Mutants of a minibinder designed against oligoribonuclease

The target is oligoribonuclease from Pseudomonadota.

Target sequence: MTDISAVAGQPALVRNELNLVWLDMEMTGLDPDTDRIIEIAVVVTNSTLDIAVEGPVLAIHQSDETLAKMDDWNKNTHGRSGLIDRVRASSVTEADAAAQIAAFLARHVPPGKSPMCGNSICQDRRFMARWMPELERFFHYRNLDVSTLKELCRRWQPAIYKGFQKRAMHTALADIHESIDELKYYRERFLIPAAPAGETA

Starting binder sequence: SHHETNELAARLARIFMRMVAENLKEEPELMKETREEFLRKLQEIGDGHDHDHDKSFEIADLVEKKVAKVRELAAEAEARRAQ

Here is the predicted structure of the unmutated complex.
């Protein structure tokens, strides 16, 4: 059996304190005190975003009582995606998910080193702090929020902002990869000139 | 270093112990045995005379395997209670 780093053509990711942990969550609503996590996915990348290793993608079981409290928008959105059916069928609890994710993260990044990476990640972090507090402590206290660059780009370079091609996003994992793609786009088009340092016309 | 390995072990143990408590709350003897076995195996990794290399992978492997076992034990216990 080949080692896991060579399977399916994925490049090896060396465990490193500068590796970045990307995540996305789906929730029953917007209030971390009363709403619950129903899906979580993680990806670890190296610092230059050349290598991405996909971690667990977990639908987290919640009671029918909890799911019934969702507003109509959330019921429709998560029902159409099939997430509600996956949540009902799942045997994964919040504690199960935290343990599976922590074991995965430990293989790729030392504890306490990576910021929490994603789009609008502050909301995800509030939910994790409420419902998976020991997993939340695995991250450095800082966030790496691509939406910060999005908001600057929208204001300072709207033509570049409009040039980012969004994917048709229907899963937490696809949303993570879009966030990574978006950061790479801003690195190439917004933060670093396309030409070498020096004179241009 | 010994500090970084000990910190990882402590963090993963806290996460695992919460998972055990949630999954085996109806099975106090099984919960106790599971926790004791985990701590024993974790101590064995820490007591090894191997290089510091790969202790993080050994700890992560232990947690992954024990999480899977706890979920199996919880499902079996639930099935017995339903009979």
């Amino acid at each position: 059996m080949t080692d896991i780093s060579a399977v399916a053509g994925q490049p090896a990711l060396v465990r490193n304190e500068l590796n970045l942990v990307w995540l996305d969550m789906e929730m029953t609503g917007l209030d971390p005190d009363t709403d619950r996590i129903i899906e979580i996915a993680v990806v670890v990348t190296n610092s230059t975003l050349d290598i991405a290793v996909e971690g667990p993608v977990l639908a987290i079981h919640q009671s029918d009582e909890t799911l019934a409290k969702m507003d109509d928008w959330n019921k429709n959105t998560h029902g159409r995606s099939g997430l509600i059916d996956r949540v009902r069928a799942s045997s994964v609890t919040e504690a199960d998910a935290a343990a599976q994710i922590a074991a995965f993260l430990a293989r790729h990044v030392p504890p306490g080193k990576s910021p929490m990476c994603g789009n609008s990640i502050c909301q995800d972090r509030r939910f994790m702090a409420r419902w998976m507090p020991e997993l939340e402590r695995f991250f450095h206290y800082r966030n790496l929020d691509v939406s910060t660059l999005k908001e600057l780009c929208r204001r300072w370079q709207p033509a570049i902002y409009k040039g980012f091609q969004k994917r048709a996003m229907h899963t937490a994992l696809a949303d993570i990869h879009e966030s990574i793609d978006e950061l790479k786009y801003y690195r190439e088009r917004f933060l670093i000139p396309a030409a070498p340092a020096g004179e241009t016309a | 270093s010994h500090h970084e390995t000990n910190e990882l072990a402590a963090r993963l143990a806290r996460i695992f112990m919460r998972m055990v408590a949630e999954n085996l709350k109806e099975e106090p003897e099984l919960m106790k045995e599971t926790r004791e076995e985990f701590l024993r195996k974790l101590q064995e990794i820490g007591d090894g005379h191997d290089h510091d290399h790969d202790k993080s992978f050994e700890i992560a492997d232990l947690v992954e395997k024990k999480v899977a076992k706890v979920r199996e034990l919880a499902a079996e216990a639930e099935a017995r209670r339903a009979q």

All structures and effects described here come from computation, and none has been measured experimentally.

The first mutant combines p.Glu22His in binder helix 1 with p.Ser56Gln in helix 3, and its predicted affinity is much lower than that of the starting design. Originally, Glu22 hydrogen-bonds to target Thr93 and rests against Ala95, while Ser56 touches and hydrogen-bonds to target Arg15. The mutant cannot be placed reliably on the target. Either hydrogen bond may depend on side-chain length and shape, but the two effects cannot be separated.

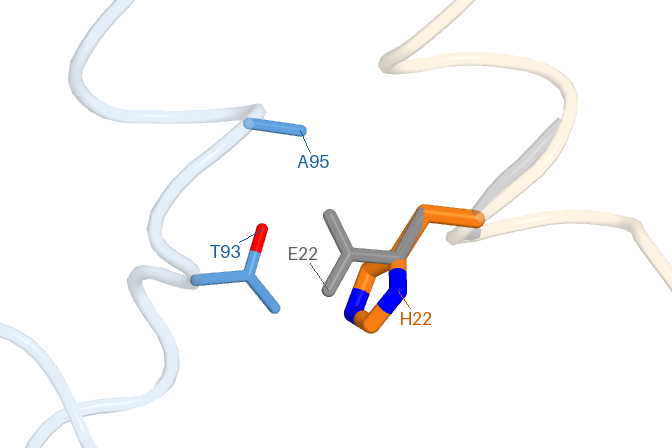
Mutation p.Glu22His, overlaid on the earlier design's pose, with the old side chain in gray, the new one in orange and target Thr93 and Ala95 in blue. Here and below, any dashes link polar atoms that lie close in one sampled model; the text goes by what most predictions agree on, which may be fewer bonds.

In helix 3, p.Val67Asn is expected to hurt the starting design greatly. Val67 only grazes target Ala99 and Gln100, and the mutant has no dependable bound model. So light a contact does not explain the loss, although asparagine is polar and a poor helix former, which may matter here.

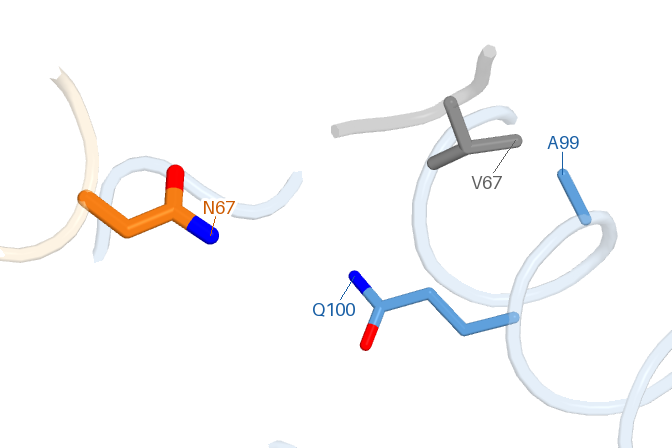
Mutation p.Val67Asn, overlaid on the earlier design's pose, with target Ala99 and Gln100.

With p.Met19Phe in helix 1, predicted affinity falls far below that of the starting design. Met19 lies across Ala95, Asp96 and Ala99 of a target helix, whereas no trustworthy arrangement emerges with phenylalanine. A flexible chain may follow this shallow surface in a way that a rigid ring cannot.

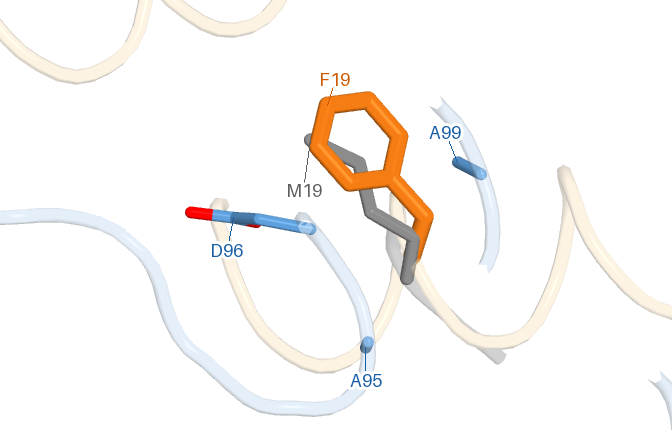
Mutation p.Met19Phe with target Ala95, Asp96 and Ala99.

The helix 1 mutation p.Ile15Met gives a much lower predicted affinity than the starting design. Ile15 sits against target Ala98, Ala99, Ala102 and Glu134, spanning two helices, and the mutant's binding mode is uncertain. Methionine is also nonpolar, so the site probably prefers a compact, branched shape.

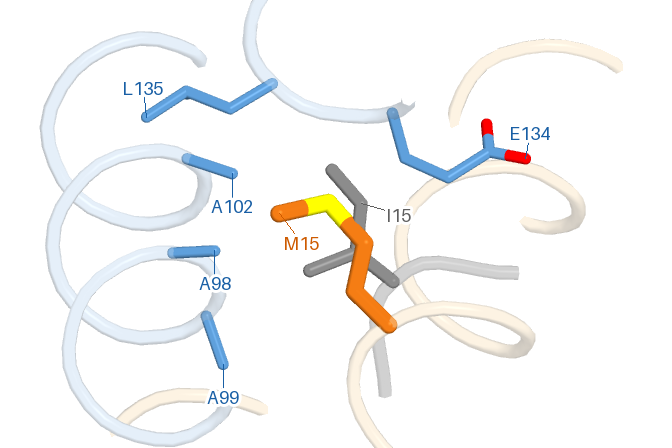
Mutation p.Ile15Met with target Ala98, Ala99, Ala102, Glu134 and Leu135.

Introducing p.Leu8Ile and p.Ala60Gln into the starting design is expected to hurt binding severely. Leu8 in helix 1 contacts target Ala106 and Pro111, and Ala60 in helix 3 lies against target Arg107. No reliable complex is obtained for the mutant. Isoleucine branches nearer the backbone and glutamine needs more room than alanine, so either could spoil a close fit.

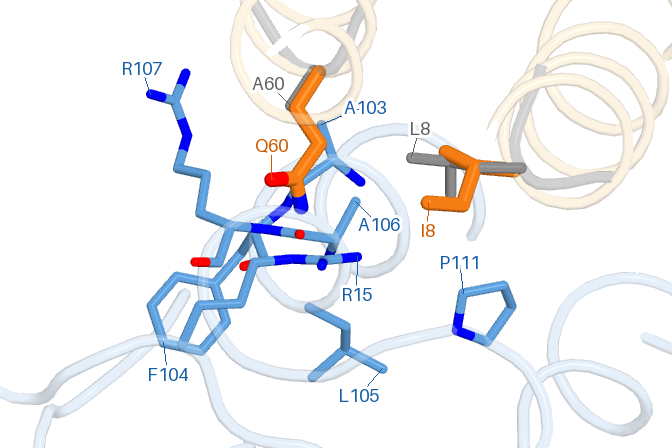
Mutations p.Leu8Ile and p.Ala60Gln, overlaid on the earlier design's pose, with target residues including Ala106, Arg107 and Pro111.

For p.Glu64Val in helix 3, predicted affinity is far lower than for the starting design. Glu64 forms a salt bridge with target Arg107. Valine cannot supply that charge, and the mutant lacks a well-defined position on the target, which suggests that an acidic side chain is important here.

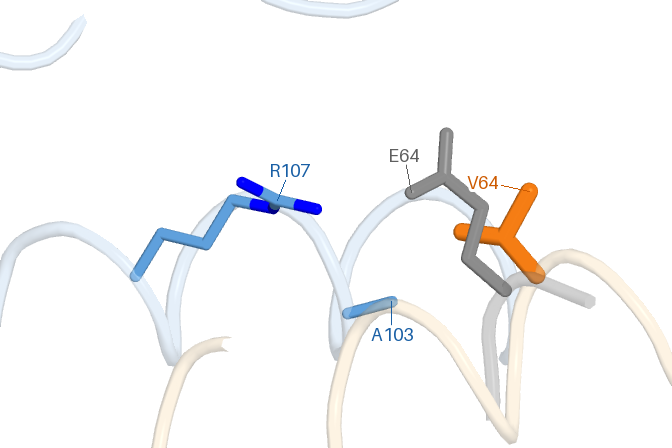
Mutation p.Glu64Val with target Ala103 and Arg107.

Further along helix 3, p.Arg71His sharply lowers the predicted affinity of the starting design. Arg71 hydrogen-bonds to target Ser91 and lies against target Asp96, forming a salt bridge. The mutant's contacts cannot be assigned with confidence, but histidine is shorter and mostly uncharged at neutral pH, so it is unlikely to serve both partners.

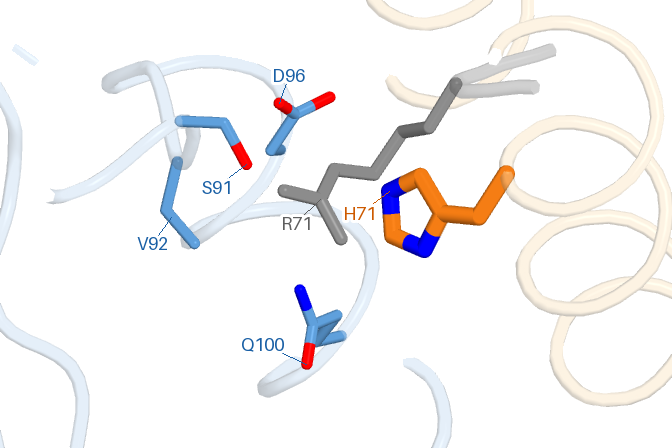
Mutation p.Arg71His with target Ser91, Val92, Asp96 and Gln100.

The mutation p.Leu8Glu is expected to hurt greatly relative to the starting design. It puts a carboxylate where leucine meets the nonpolar target residues Ala106 and Pro111, and no convincing bound structure results. Removing water from a charge without giving it a partner is a plausible cost.

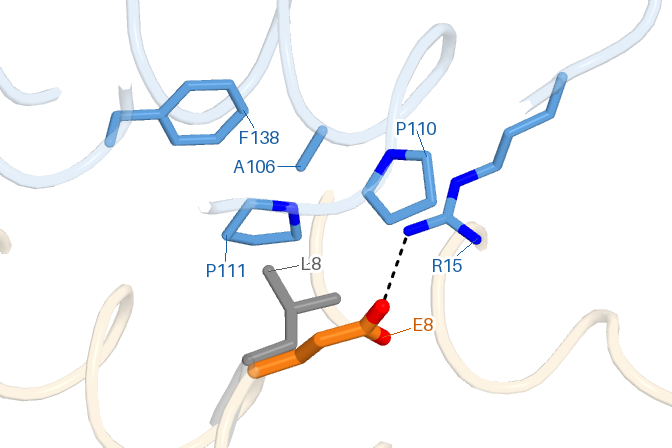
Mutation p.Leu8Glu with target Arg15, Ala106, Pro110, Pro111 and Phe138.

A mutant carrying p.Arg14Trp and p.Met19Arg, both in helix 1, has a much lower predicted affinity, and the starting sequence remains the best design so far. Arg14 originally touches target Glu134 and forms a salt bridge with it, while Met19 covers target Ala95, Asp96 and Ala99. The mutant's placement is unresolved. Losing the charge pair, bringing a charge onto the alanines, or both could be responsible.

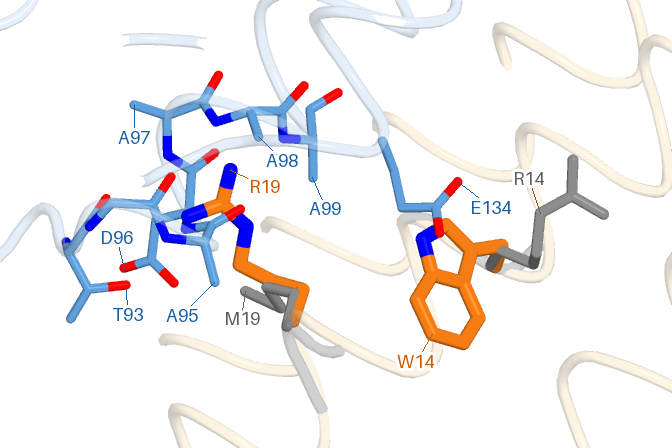
Mutations p.Arg14Trp and p.Met19Arg, overlaid on the earlier design's pose, with target residues including Ala95, Asp96, Ala99 and Glu134.

A mutant carrying p.Val63Met and p.Glu64Asp, both in helix 3, has a much higher predicted affinity than the starting design. Val63 contacts only target Ala103, whereas the longer Met63 also reaches Ala99. Asp64 keeps the salt bridge to target Arg107 with a shorter side chain. Elsewhere, binder Glu4, Glu7 and Leu8 gain contacts with target Pro110, Pro111 and Phe138, respectively. Broader nonpolar coverage with the charge pair intact may explain the gain, although neither mutation can be credited alone. Both are carried forward in what is now the best design so far.

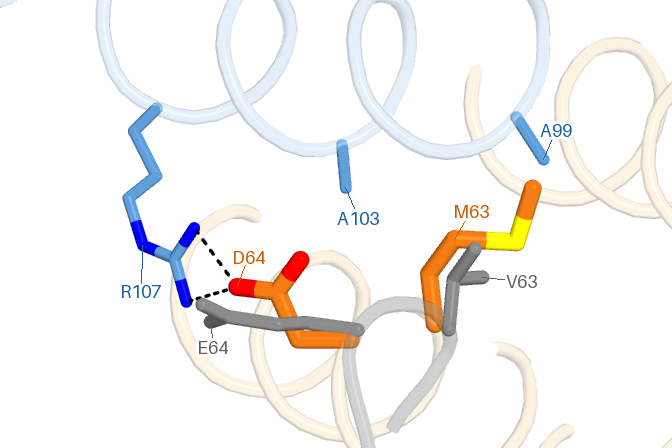
Mutations p.Val63Met and p.Glu64Asp with target Ala99, Ala103 and Arg107.

Added to this design, p.Arg11Leu in helix 1 is expected to help. Arg11 touches target Pro111 and hydrogen-bonds to the backbone of target Arg137, while Leu11 instead settles against Arg137 and Phe138. Binder Arg14 loses its contact and salt bridge with target Glu134. Nonpolar packing against the phenylalanine, perhaps with less positive charge near target Arg137, appears to outweigh these losses. The mutation is retained in the best design so far.

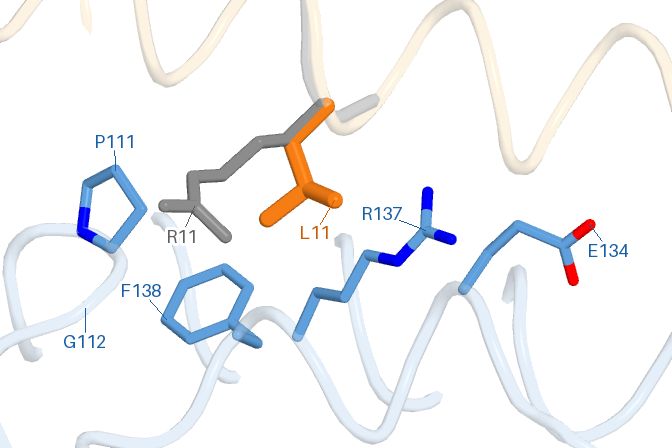
Mutation p.Arg11Leu with target Pro111, Gly112, Glu134, Arg137 and Phe138.

Together, p.Met19Ala and p.Ser56Thr lower predicted affinity relative to the best design so far. Ala19 still touches target Ala95 but no longer reaches Asp96 or Ala99. Thr56 stays against target Arg15 without the hydrogen bond that serine makes. Binder Leu11 gains a contact with target Glu134, and binder Leu8 loses one with target Phe138. Reduced packing and the missing hydrogen bond are both plausible causes, and neither mutation is kept.

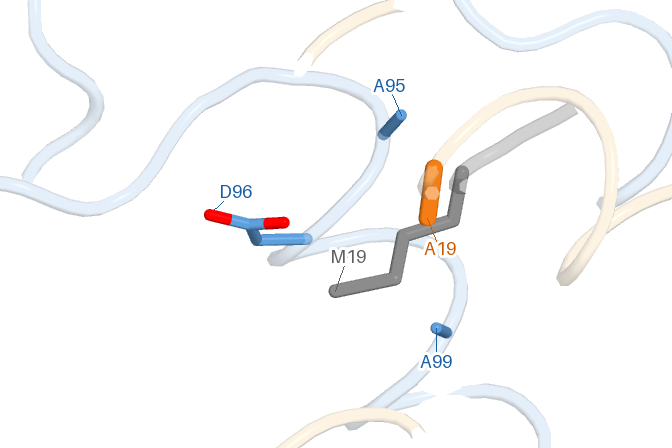
Mutation p.Met19Ala with target Ala95, Asp96 and Ala99.

With p.Leu11Asp, predicted affinity is far below that of the best design so far. The packing of leucine against target Arg137 and Phe138 disappears, and aspartate only brushes target Pro111. A negative charge near the target arginine thus seems a poor substitute for nonpolar contact, consistent with leucine also faring better than arginine here.

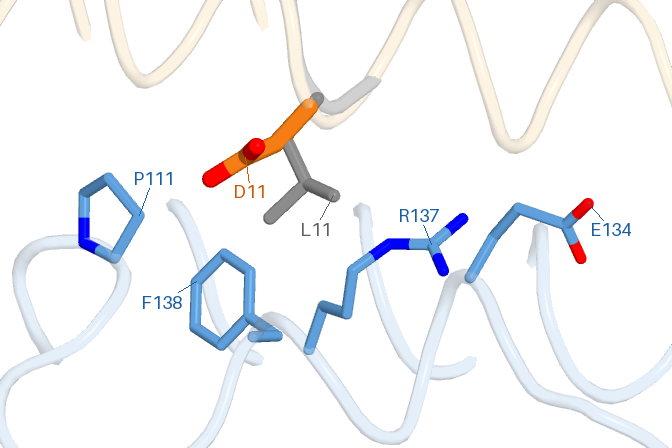
Mutation p.Leu11Asp with target Pro111, Glu134, Arg137 and Phe138.

The helix 1 pair p.Glu22Arg and p.Asn23Trp is expected to hurt the best design so far severely. In that design, Glu22 rests on target Ala95 and Asn23 hydrogen-bonds to target Asp96. The mutant yields no credible binding geometry. One mutation reverses a charge and the other replaces a small hydrogen-bonding group with a bulky ring system, and either may disrupt this end of the interface.

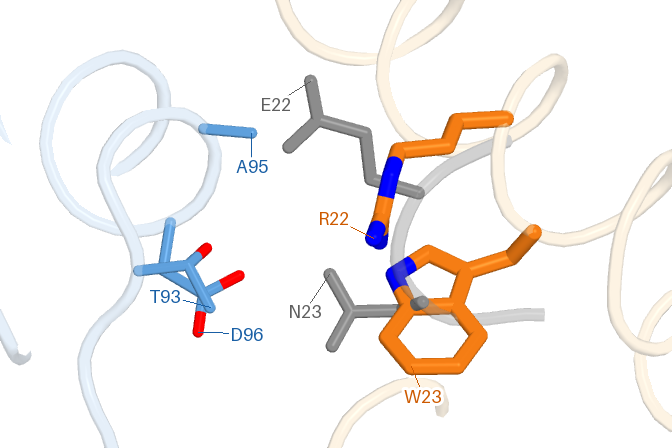
Mutations p.Glu22Arg and p.Asn23Trp, overlaid on the earlier design's pose, with target Thr93, Ala95 and Asp96.

In helix 1, p.Glu7Tyr leaves predicted affinity about level with the best design so far. Glu7 makes only marginal contact with target Pro111 in that design, and tyrosine lies more fully against it. Aromatic rings often pair well with proline, but this contact may be too peripheral to matter. The mutation is not carried forward.

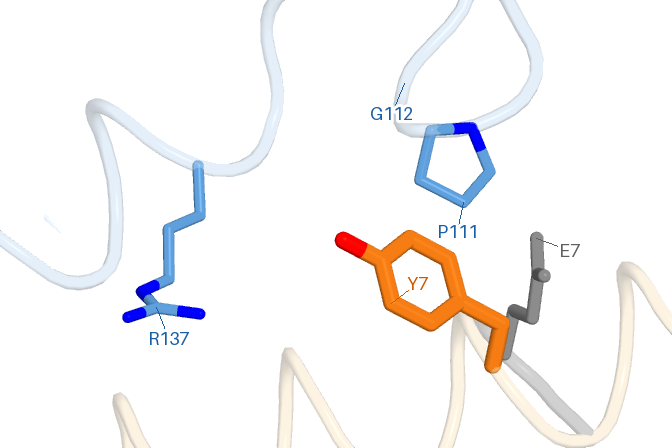
Mutation p.Glu7Tyr with target Pro111, Gly112 and Arg137.

Compared with the best design so far, p.Ile15Val is expected neither to help nor to hurt appreciably. Ile15 here contacts target Ala98, Ala99 and Glu134, and valine keeps these and adds Ala102. Binder Arg14 regains contact with target Glu134, while binder Leu8 loses target Phe138. Valine shares isoleucine's branching next to the backbone, which may explain why it is tolerated when methionine, tested in the starting design, is not. Ile15 is kept.

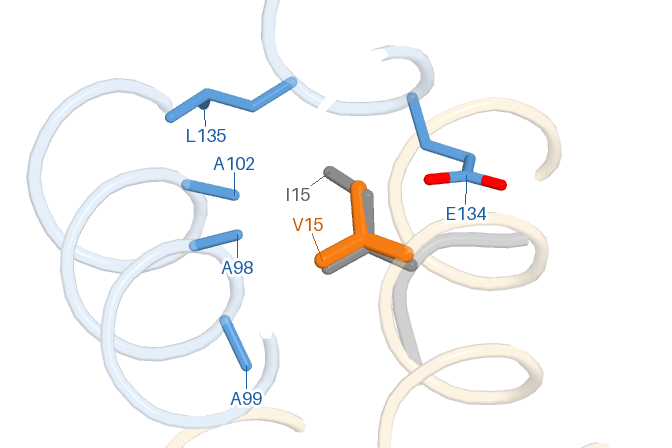
Mutation p.Ile15Val with target Ala98, Ala99, Ala102, Glu134 and Leu135.

The best design overall carries p.Arg11Leu, p.Val63Met and p.Glu64Asp. Its predicted affinity is much higher than that of the starting design, and its interface is modelled with confidence.

Final binder sequence: SHHETNELAALLARIFMRMVAENLKEEPELMKETREEFLRKLQEIGDGHDHDHDKSFEIADLMDKKVAKVRELAAEAEARRAQ

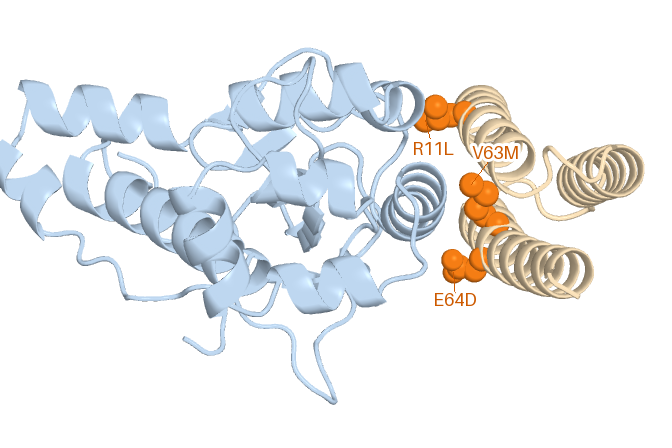
The final complex, with the target in pale blue, the binder in pale orange and the side chains that differ from the start as orange spheres.

For this target, the predictions favor a binder that covers the alanine-rich helix from Ala95 to Ala106 with well-fitted aliphatic side chains. Binder Leu8, Leu12, Ile15, Met19, Met63 and Val67 provide this cover, and Leu8 and Leu11 extend it to target Phe138. Position 15 suits a compact branched residue, either isoleucine or valine, position 19 a flexible methionine, and position 11 leucine over either charged residue tried. Methionine at position 63 is supported only in combination with Asp64.

Around this core, the predictions favor matched polar partners. Binder Asp61 and an acidic residue at position 64 pair with target Arg107, binder Arg71 reaches target Ser91 and Asp96, and binder Asn23 and Ser56 hydrogen-bond to target Asp96 and Arg15, respectively. The salt bridge from binder Arg14 appears dispensable once Leu11 is present, with binder Arg18 pairing with target Glu134 in the final model, and extra packing at position 7 brings no clear benefit.

The predictions disfavor acidic residues at binder positions 8 and 11, methionine at 15, phenylalanine at 19, asparagine at 67, and replacements that remove the charge at 64 or 71. Larger side chains at positions 22, 23, 56 and 60 also warrant caution, although that evidence comes only from paired mutations.